A tyrosine near the start of the target chain sits where the binder's CDR1 and CDR3 loops meet, offering both a ring to pack against and a hydrogen bond. It belongs to the RNase III domain of Ribonuclease 3 from Lactococcus lactis subsp. lactis, and the binder is a nanobody. All structures here are computed models, so every effect on binding is a prediction, not a measurement.

Target: QKKLKNDYGLVFNDEDLLKTAFTHSSFTNEERLPKIANNERLEFLGDVALSLVISDYLYRTYPEKLEGELSKMRSSIVRTESLANFSRSCGFGEFLRLGHGEEKMGGRDRETTLENLFEAFLGALFIDQG

Starting nanobody: QWQLVESGGGLVQAGGSLRLSCTASGFTFPILSMGWYRQTAGNEREWVALIGYGGSAFYADSVKGRFTISRDNAKNTVYLQMNSLKPEDTAVYYCTATVLIFGTFSVRPYWGQGTPVTVSS

Modelled complex:
């Protein structure tokens, strides 16, 4: 939370929502917490929210481009390696709650894990904004 | 403070080549893509090329086959290799960075100061 305020001027109203966004399924499994407490539902929402914001920008910015080309442009932005790198550059991985076994297997640096984390963060951000 | 710094512009004869570069620094928010626009006197800026983080490149029809955009993610730098230059390519070339802003949950372009390119016949 402090890092988000300092780096981005961002203060979440719901700290539990932010905690959920940074909670991997391996953590809830190992701690025997309800599955709804992991970040997968936020990831689901964040995927769509990010796609919508990018689509809106592309639509407005490239009025002469047809849908097929706009879709290719959007895909190039939301690729797994792009989103994973955004998580790395924002330093999000160090705050991710992982299960003990997942940590040992290198989950904290895995591209799919970091991609999902970024989307879950955006899902939480989308909800907290409203 | 964020910066986009272009370099590599100048005077070149038709048929020649130039390589532009642009380095992004001071951005705390994710840079979703980088690219180039150009502007001739009295006209609106014209899109030239866009490149995503993973290297997928997109070009305006007027420059396809002649211009190549690339990026060095470690340096947050994009390059525009301009080959087979024509007098019609004479313009001020602007670097852009498309950034995701968390607080407003919006996408916003940022612009460099521009680097002039003159192609003489």
């Amino acid at each position: 939370q402090k890092k988000l305020k300092n780096d981005y001027g961002l203060v979440f109203n719901d700290e539990d929502l932010l905690k959920t966004a940074f909670t991997h399924s391996s953590f809830t499994n190992e701690e025997r917490l309800p599955k709804i407490a992991n970040n997968e539902r936020l990831e689901f929402l964040g995927d769509v929210a990010l796609s919508l914001v990018i689509s809106d920008y592309l639509y407005r910015t490239y009025p002469e481009k047809l849908e097929g080309e706009l879709s290719k442009m959007r895909s190039s932005i939301v690729r797994t390696e792009s989103l994973a790198n955004f998580s790395r550059s924002c330093g999000f991985g160090e705050f991710l709650r992982l299960g003990h076994g997942e940590e040992k297997m290198g989950g904290r640096d895995r591209e799919t894990t970091l991609e999902n984390l970024f989307e879950a963060f955006l899902g939480a951000l989308f909800i907290d904004q409203g | 403070q964020w910066q986009l710094v272009e370099s590599g512009g100048g005077l070149v004869q038709a048929g020649g080549s130039l390589r532009l570069s642009c380095t992004a620094s001071g951005f705390t928010f994710p840079i979703l893509s980088m690219g180039w626009y150009r502007q001739t006197a009295g006209n609106e800026r014209e899109w030239v090329a866009l490149i995503g983080y993973g290297g997928s490149a997109f070009y305006a029809d007027s420059v396809k086959g002649r211009f190549t955009i690339s990026r060095d993610n470690a340096k947050n730098t994009v390059y525009l290799q301009m080959n087979s230059l024509k007098p019609e390519d004479t313009a001020v070339y602007y670097c852009t960075a498309t950034v995701l802003i968390f607080g407003t949950f919006s996408v916003r372009p940022y612009w460099g100061q521009g680097t002039p390119v003159t192609v003489s016949s």

Numbering runs sequentially along each chain, not by an antibody scheme. The site is largely helical and hydrophobic. The nanobody's CDR1 spans that tyrosine, Y8, and target F86. CDR2 lies along the target from K72 to N85, and CDR3 covers a nonpolar surface around target V53, F118 and L122. Each mutant carries swaps in the binder and is compared with the incumbent, the best design so far.

## Mutant 1: F102M

F102M gives a predicted loss. In CDR3, the phenylalanine nestles among target Y8, C90, F92, F118, F121, L122 and L125. Methionine reaches only Y8, L10 and F118, and binder T28 loses its backbone hydrogen bond to Y8. A flexible chain probably fills this pocket less well than a broad ring.

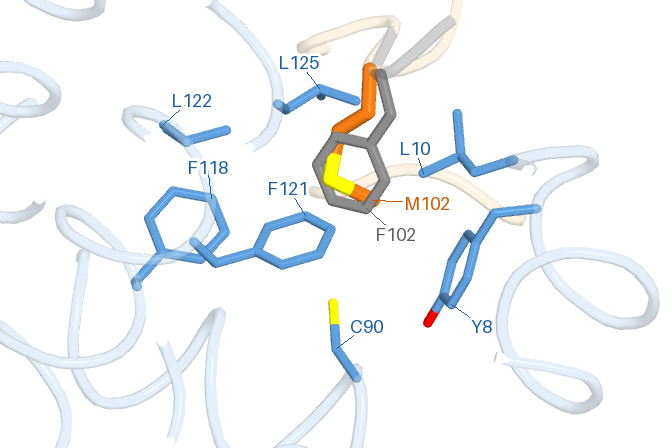
F102M, with the old side chain in gray, the new one in orange, and target residues including Y8, F118 and L122 in blue. Each close-up shows one of several predicted models, with close polar atoms joined by dashes; some don't hold up in repeat predictions, and the text doesn't count them.

## Mutant 2: L100I and F102I

Together, L100I and F102I are predicted to be strongly deleterious. Both original CDR3 residues rest on target F118 and L122, and the mutant cannot be placed reliably. Isoleucine is still hydrophobic, which suggests that shape matters here, though the two swaps cannot be judged separately.

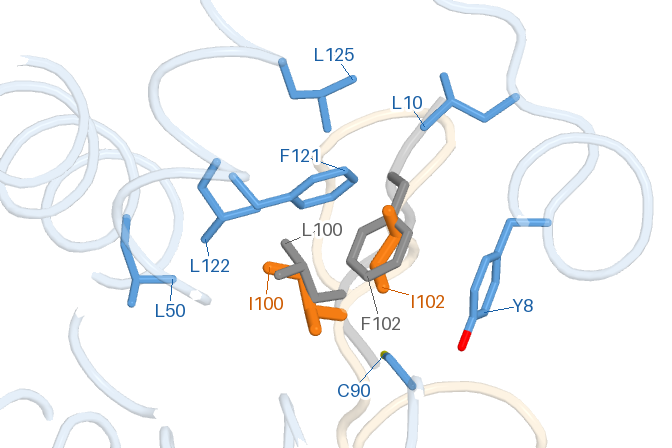
L100I and F102I with target residues including Y8, L50, F121 and L122.

## Mutant 3: T28Y and F105I

A large predicted loss follows T28Y with F105I. In the incumbent, T28 of CDR1 contacts target Y8, while F105 of CDR3 lies against target A49, V53, L122, L125 and F126. No trustworthy arrangement emerges for the mutant. Removing the ring at 105 is a plausible cause, but so is added bulk at 28.

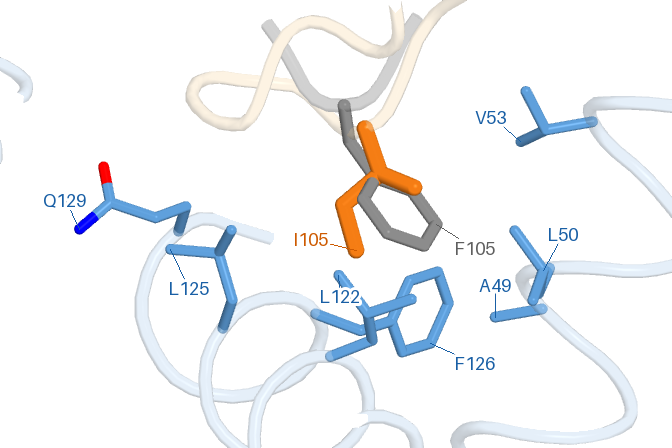
F105I among target residues including A49, V53, L122 and F126.

## Mutant 4: F58A and T98S

F58A with T98S is predicted to be highly deleterious. The CDR2 ring at 58 covers target K72, M73 and S76, whereas alanine only grazes M73. Serine at 98 in CDR3 stays against target Y57 and adds a hydrogen bond to it. Elsewhere, binder Y37 gains a hydrogen bond to target Y62, but binder T28 loses its bond to target Y8. The lost packing at 58 may outweigh the new bonds, although neither swap is tested alone.

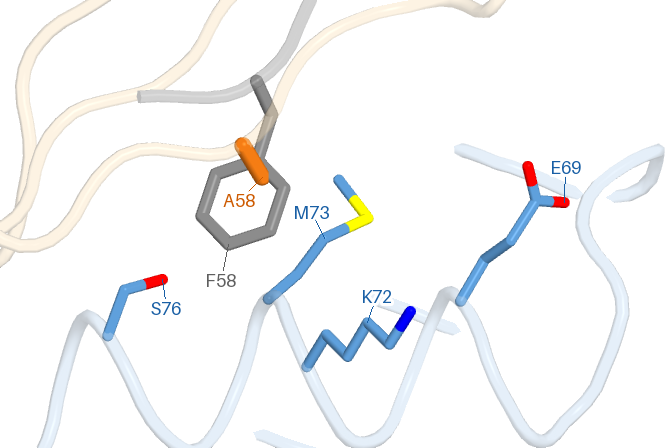
F58A beside target E69, K72, M73 and S76.

## Mutant 5: F102Y and F105I

Combining F102Y and F105I produces a large predicted loss. The original rings share target L122 and L125 as neighbors, and the mutant's placement is too uncertain to read new contacts. Adding a hydroxyl to one ring while removing the other may disturb the same hydrophobic patch from both sides.

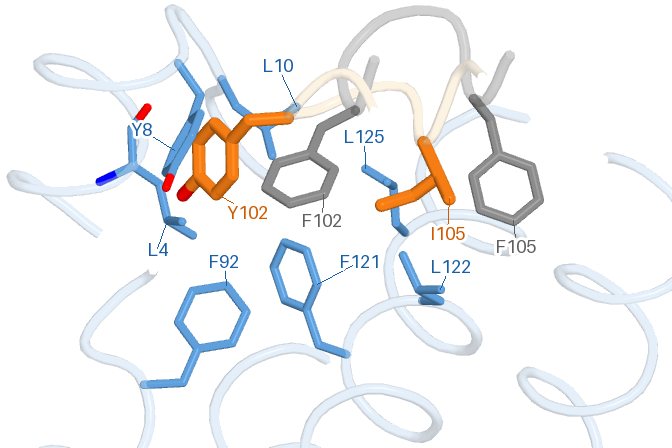
F102Y and F105I overlaid on the incumbent's pose, near target Y8, F92, F121 and L125.

## Mutant 6: L50V and G103E

For L50V with G103E, the predicted loss is large. Binder L50 in CDR2 only brushes target Y62, and G103 in CDR3 skims target L10 and Q129. These faint contacts do not explain the result, and the mutant has no dependable model. One possibility is that CDR3 needs glycine's backbone freedom next to F102.

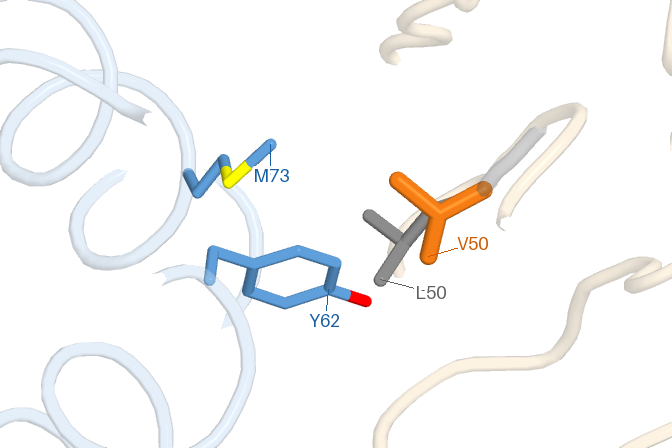
L50V superimposed on the incumbent's pose, with target Y62 and M73.

## Mutant 7: T98E

T98E is predicted to be beneficial, and this mutant replaces the starting design as the incumbent. Glutamate leans on target Y57 as threonine does, while binder V107 loses contact with target V53. The longer side chain may fit the tyrosine better, but the contacts themselves offer no clear explanation.

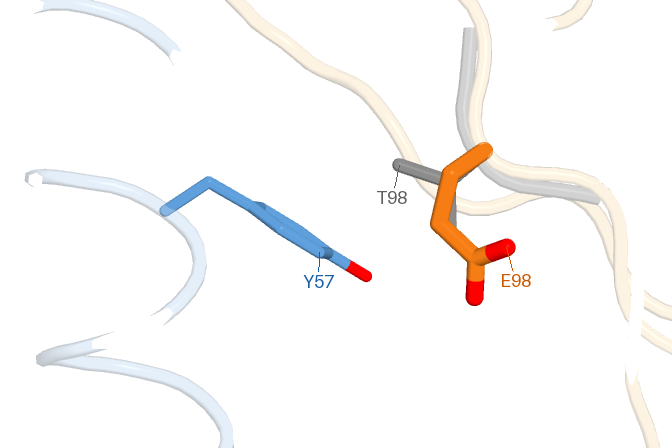
T98E next to target Y57.

## Mutant 8: F102Y and S106W

F102Y with S106W brings a predicted loss. Tyrosine keeps much of the pocket and touches target L10, but gives up target C90 and F92. Tryptophan at 106 in CDR3, like serine, hardly meets target V53. Burying a hydroxyl without a partner is generally costly, which makes 102 the likelier cause without proving it.

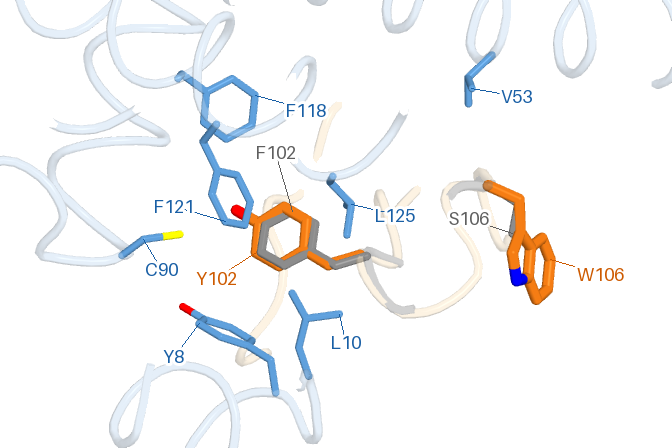
F102Y and S106W with target residues including Y8, V53, C90 and F118.

## Mutant 9: Y59R and L100G

The pair Y59R and L100G is predicted to be severely deleterious. Y59 in CDR2 lies at the fringe, near target K65 and E69, while L100 presses on target F118 and L122. The mutant settles into no convincing position. Glycine could leave a cavity and loosen CDR3, and the arginine may also contribute.

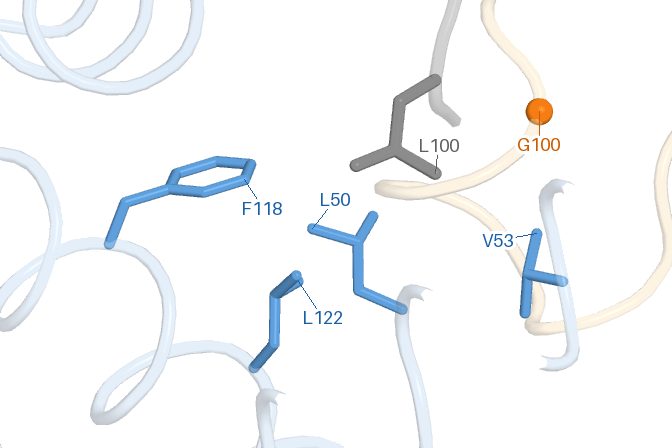
L100G with target L50, V53, F118 and L122.

## Mutant 10: F102Y and V107Y

Pairing F102Y with V107Y leads to a large predicted loss. Y102 again lacks contact with target C90 and F92. In CDR3, V107 touches target Y57, and tyrosine extends to V53 and I54 as well. Meanwhile, binder T28 loses its hydrogen bond to target Y8, and binder W47 leaves target M73. The extra bulk may shift the nanobody, buying local packing at a cost elsewhere.

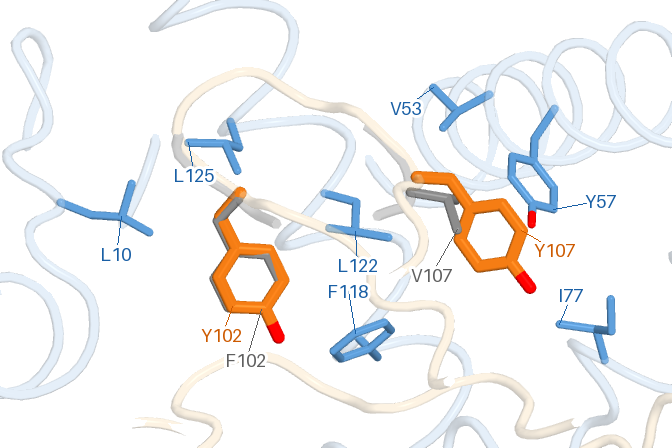
F102Y and V107Y amid target residues including V53, Y57, F118 and L122.

## Mutant 11: L32R and F105V

L32R with F105V is predicted to be strongly deleterious. L32 in CDR1 sits against target I77 and F86, and F105 bridges the target helices bearing V53 and L122. The mutant's contacts cannot be assigned with confidence. Either a charge in nonpolar surroundings or a shortened side chain at 105 could be responsible.

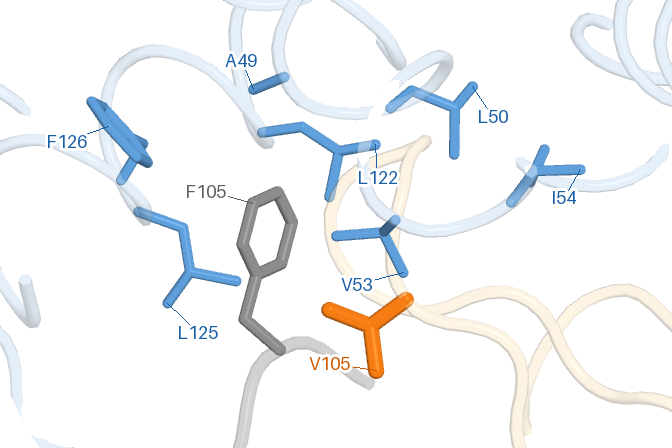
F105V laid over the incumbent's pose, near target A49, V53, L122 and F126.

## Mutant 12: E98Q and S106R

E98Q with S106R is predicted to be neutral, so the incumbent stays. Glutamine retains the packing against target Y57, arginine only skirts target V53 and D56, and binder F105 slips off target L125. Unless the swaps offset each other, a negative charge at 98 appears unnecessary.

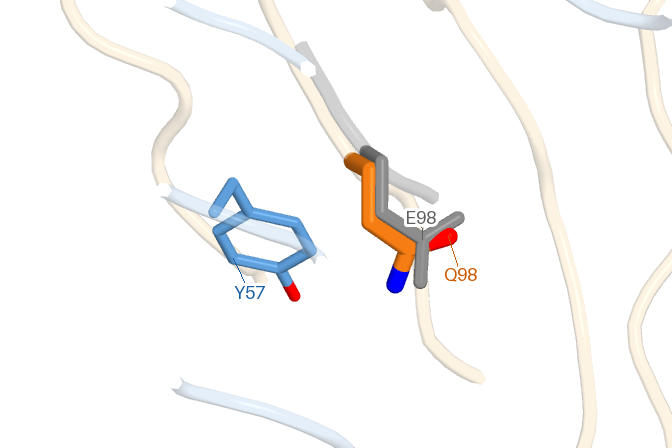
E98Q alongside target Y57.

## Mutant 13: F58V and P109I

F58V and P109I leave predicted binding about unchanged, and neither is kept. Valine holds target K72 and M73 but not S76, while isoleucine at 109 in CDR3 touches target Y57 more lightly than proline. Binder Y37 gains a hydrogen bond to target Y62. A medium-sized hydrophobic residue may therefore suffice at 58, at least in this combination.

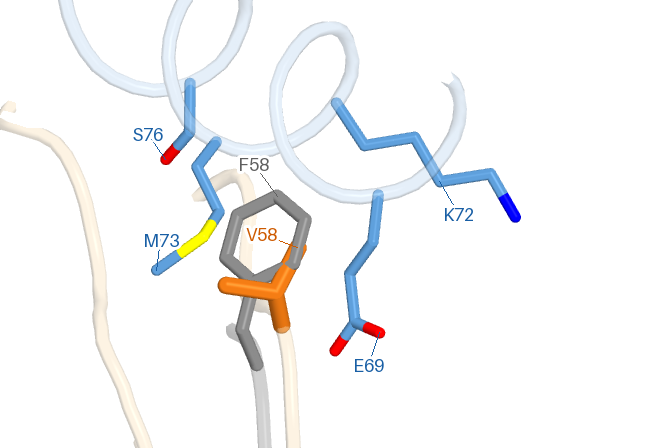
F58V with target E69, K72, M73 and S76.

## Mutant 14: F105V and V107K

A large predicted loss accompanies F105V with V107K. In the incumbent, F105 occupies the patch around target L122 and F126, and V107 rests on target Y57. The mutant yields no reliable complex. Reduced packing at 105 and the cost of stripping water from a lysine are both plausible reasons.

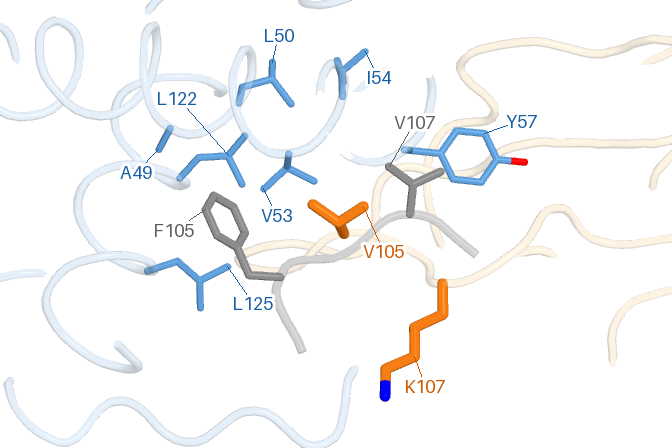
F105V and V107K placed on the incumbent's pose, near target V53, Y57 and L122.

## Mutant 15: P30I and S106L

P30I with S106L is predicted to be deleterious. Isoleucine in CDR1 keeps proline's target partners, F86, C90 and F118, and position 106 remains peripheral. The losses lie elsewhere: binder L100 leaves target F118, binder F102 leaves target F92, and T28 no longer bonds to target Y8. Proline's rigidity may help seat the neighboring residues, though its role is not isolated.

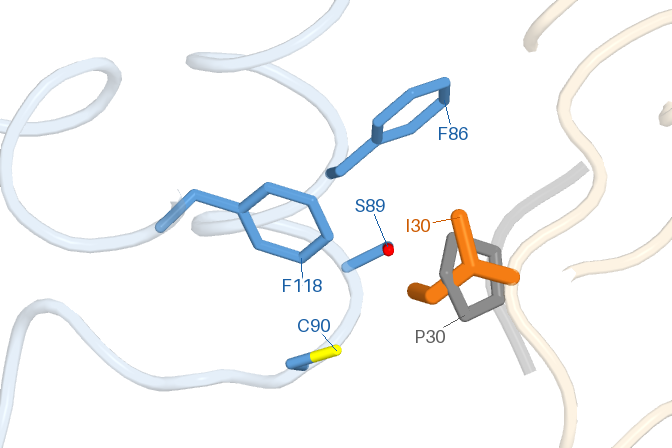
P30I against target F86, S89, C90 and F118.

## Mutant 16: G52S and F105Y

G52S with F105Y gives a predicted gain, and both swaps join E98 in the new incumbent. Serine in CDR2 meets target S76, where glycine has no steady contact. Tyrosine preserves the phenylalanine's packing and adds a hydrogen bond to the backbone of target L122. Unlike the hydroxyl tried at 102, this one finds a partner. Either swap, or both, could supply the gain.

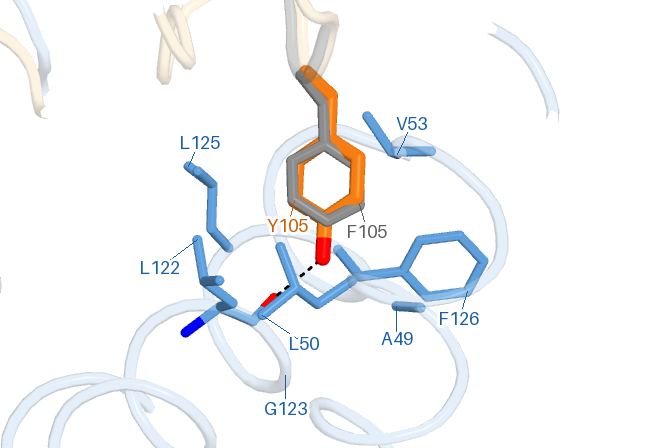
F105Y among target residues including V53, L122, G123 and F126.

## Mutant 17: E98T and Y105L

With E98T and Y105L, the predicted loss is large. Threonine still touches target Y57, but leucine keeps only target L122 and F126, losing A49, V53, L125 and the backbone hydrogen bond. Both swaps probably contribute, since one undoes an earlier predicted gain and the other shrinks a well-packed side chain.

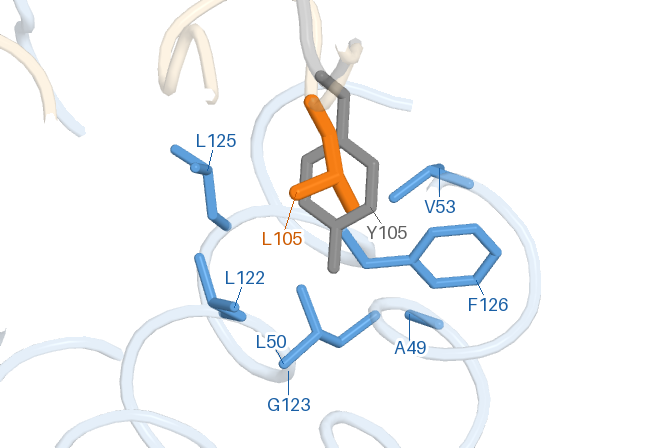
Y105L with target residues including A49, V53, L122 and F126.

## Mutant 18: F29N and S56D

F29N with S56D is predicted to be beneficial, and both are carried forward. Asparagine in CDR1 stays against target Y8. In CDR2, serine's hydrogen bond to target R79 becomes a salt bridge from aspartate, which also packs against and hydrogen-bonds to target S76. Binder T28 gains a bond to the backbone of target D7, while binder Y59 loses one to target K65. Charge pairing is an attractive explanation, but F29N may share the credit.

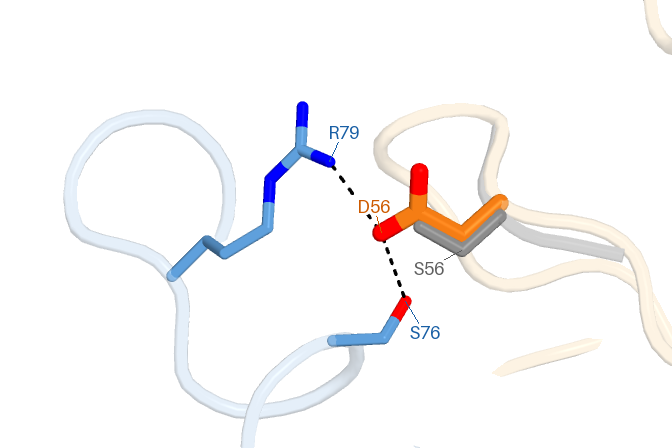
S56D with target S76 and R79.

## The resulting design

Mutant 18 is the best design overall. It carries F29N, G52S, S56D, T98E and F105Y, with a confidently modeled interface and a large predicted gain over the start.

Final nanobody: QWQLVESGGGLVQAGGSLRLSCTASGFTNPILSMGWYRQTAGNEREWVALISYGGDAFYADSVKGRFTISRDNAKNTVYLQMNSLKPEDTAVYYCTAEVLIFGTYSVRPYWGQGTPVTVSS

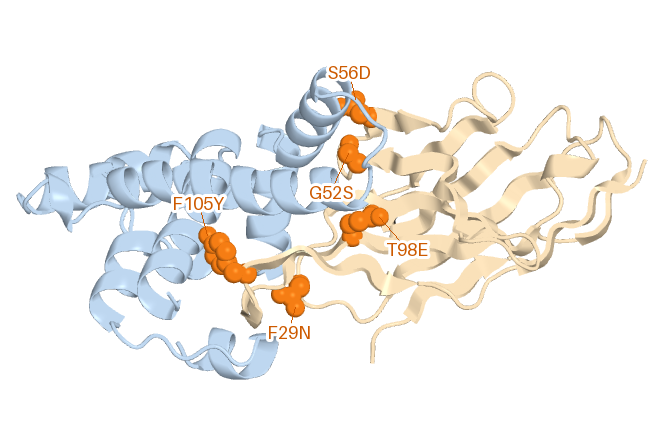
The final complex, with the target in pale blue, the binder in pale orange, and side chains that differ from the start as orange spheres.

Against this target, the predictions favor a hydrophobic CDR3 core built around two rings. Phenylalanine suits binder position 102, in the pocket lined by target Y8, F92, F118 and F121. Position 105 suits an aromatic residue, and tyrosine there can also bond to the backbone of target L122. Binder L100, V107, P30 and L32 supply the surrounding nonpolar packing.

Around that core, the favored designs keep a hydrophobic side chain at 58 over target M73 and give polar residues specific partners. Glutamate, or perhaps glutamine, at 98 lies against target Y57, serine at 52 meets target S76, and aspartate at 56 pairs with target R79.

The predictions disfavor replacing either core ring with an aliphatic side chain or adding a hydroxyl at 102. They also weigh against stripping 58 or 100 to a tiny residue, replacing the proline at 30, enlarging 107, or putting charge at 32, 103 or 107. Most of these preferences rest on paired swaps, so they are less certain for any one position than the predicted advantages of F102 over methionine and E98 over threonine.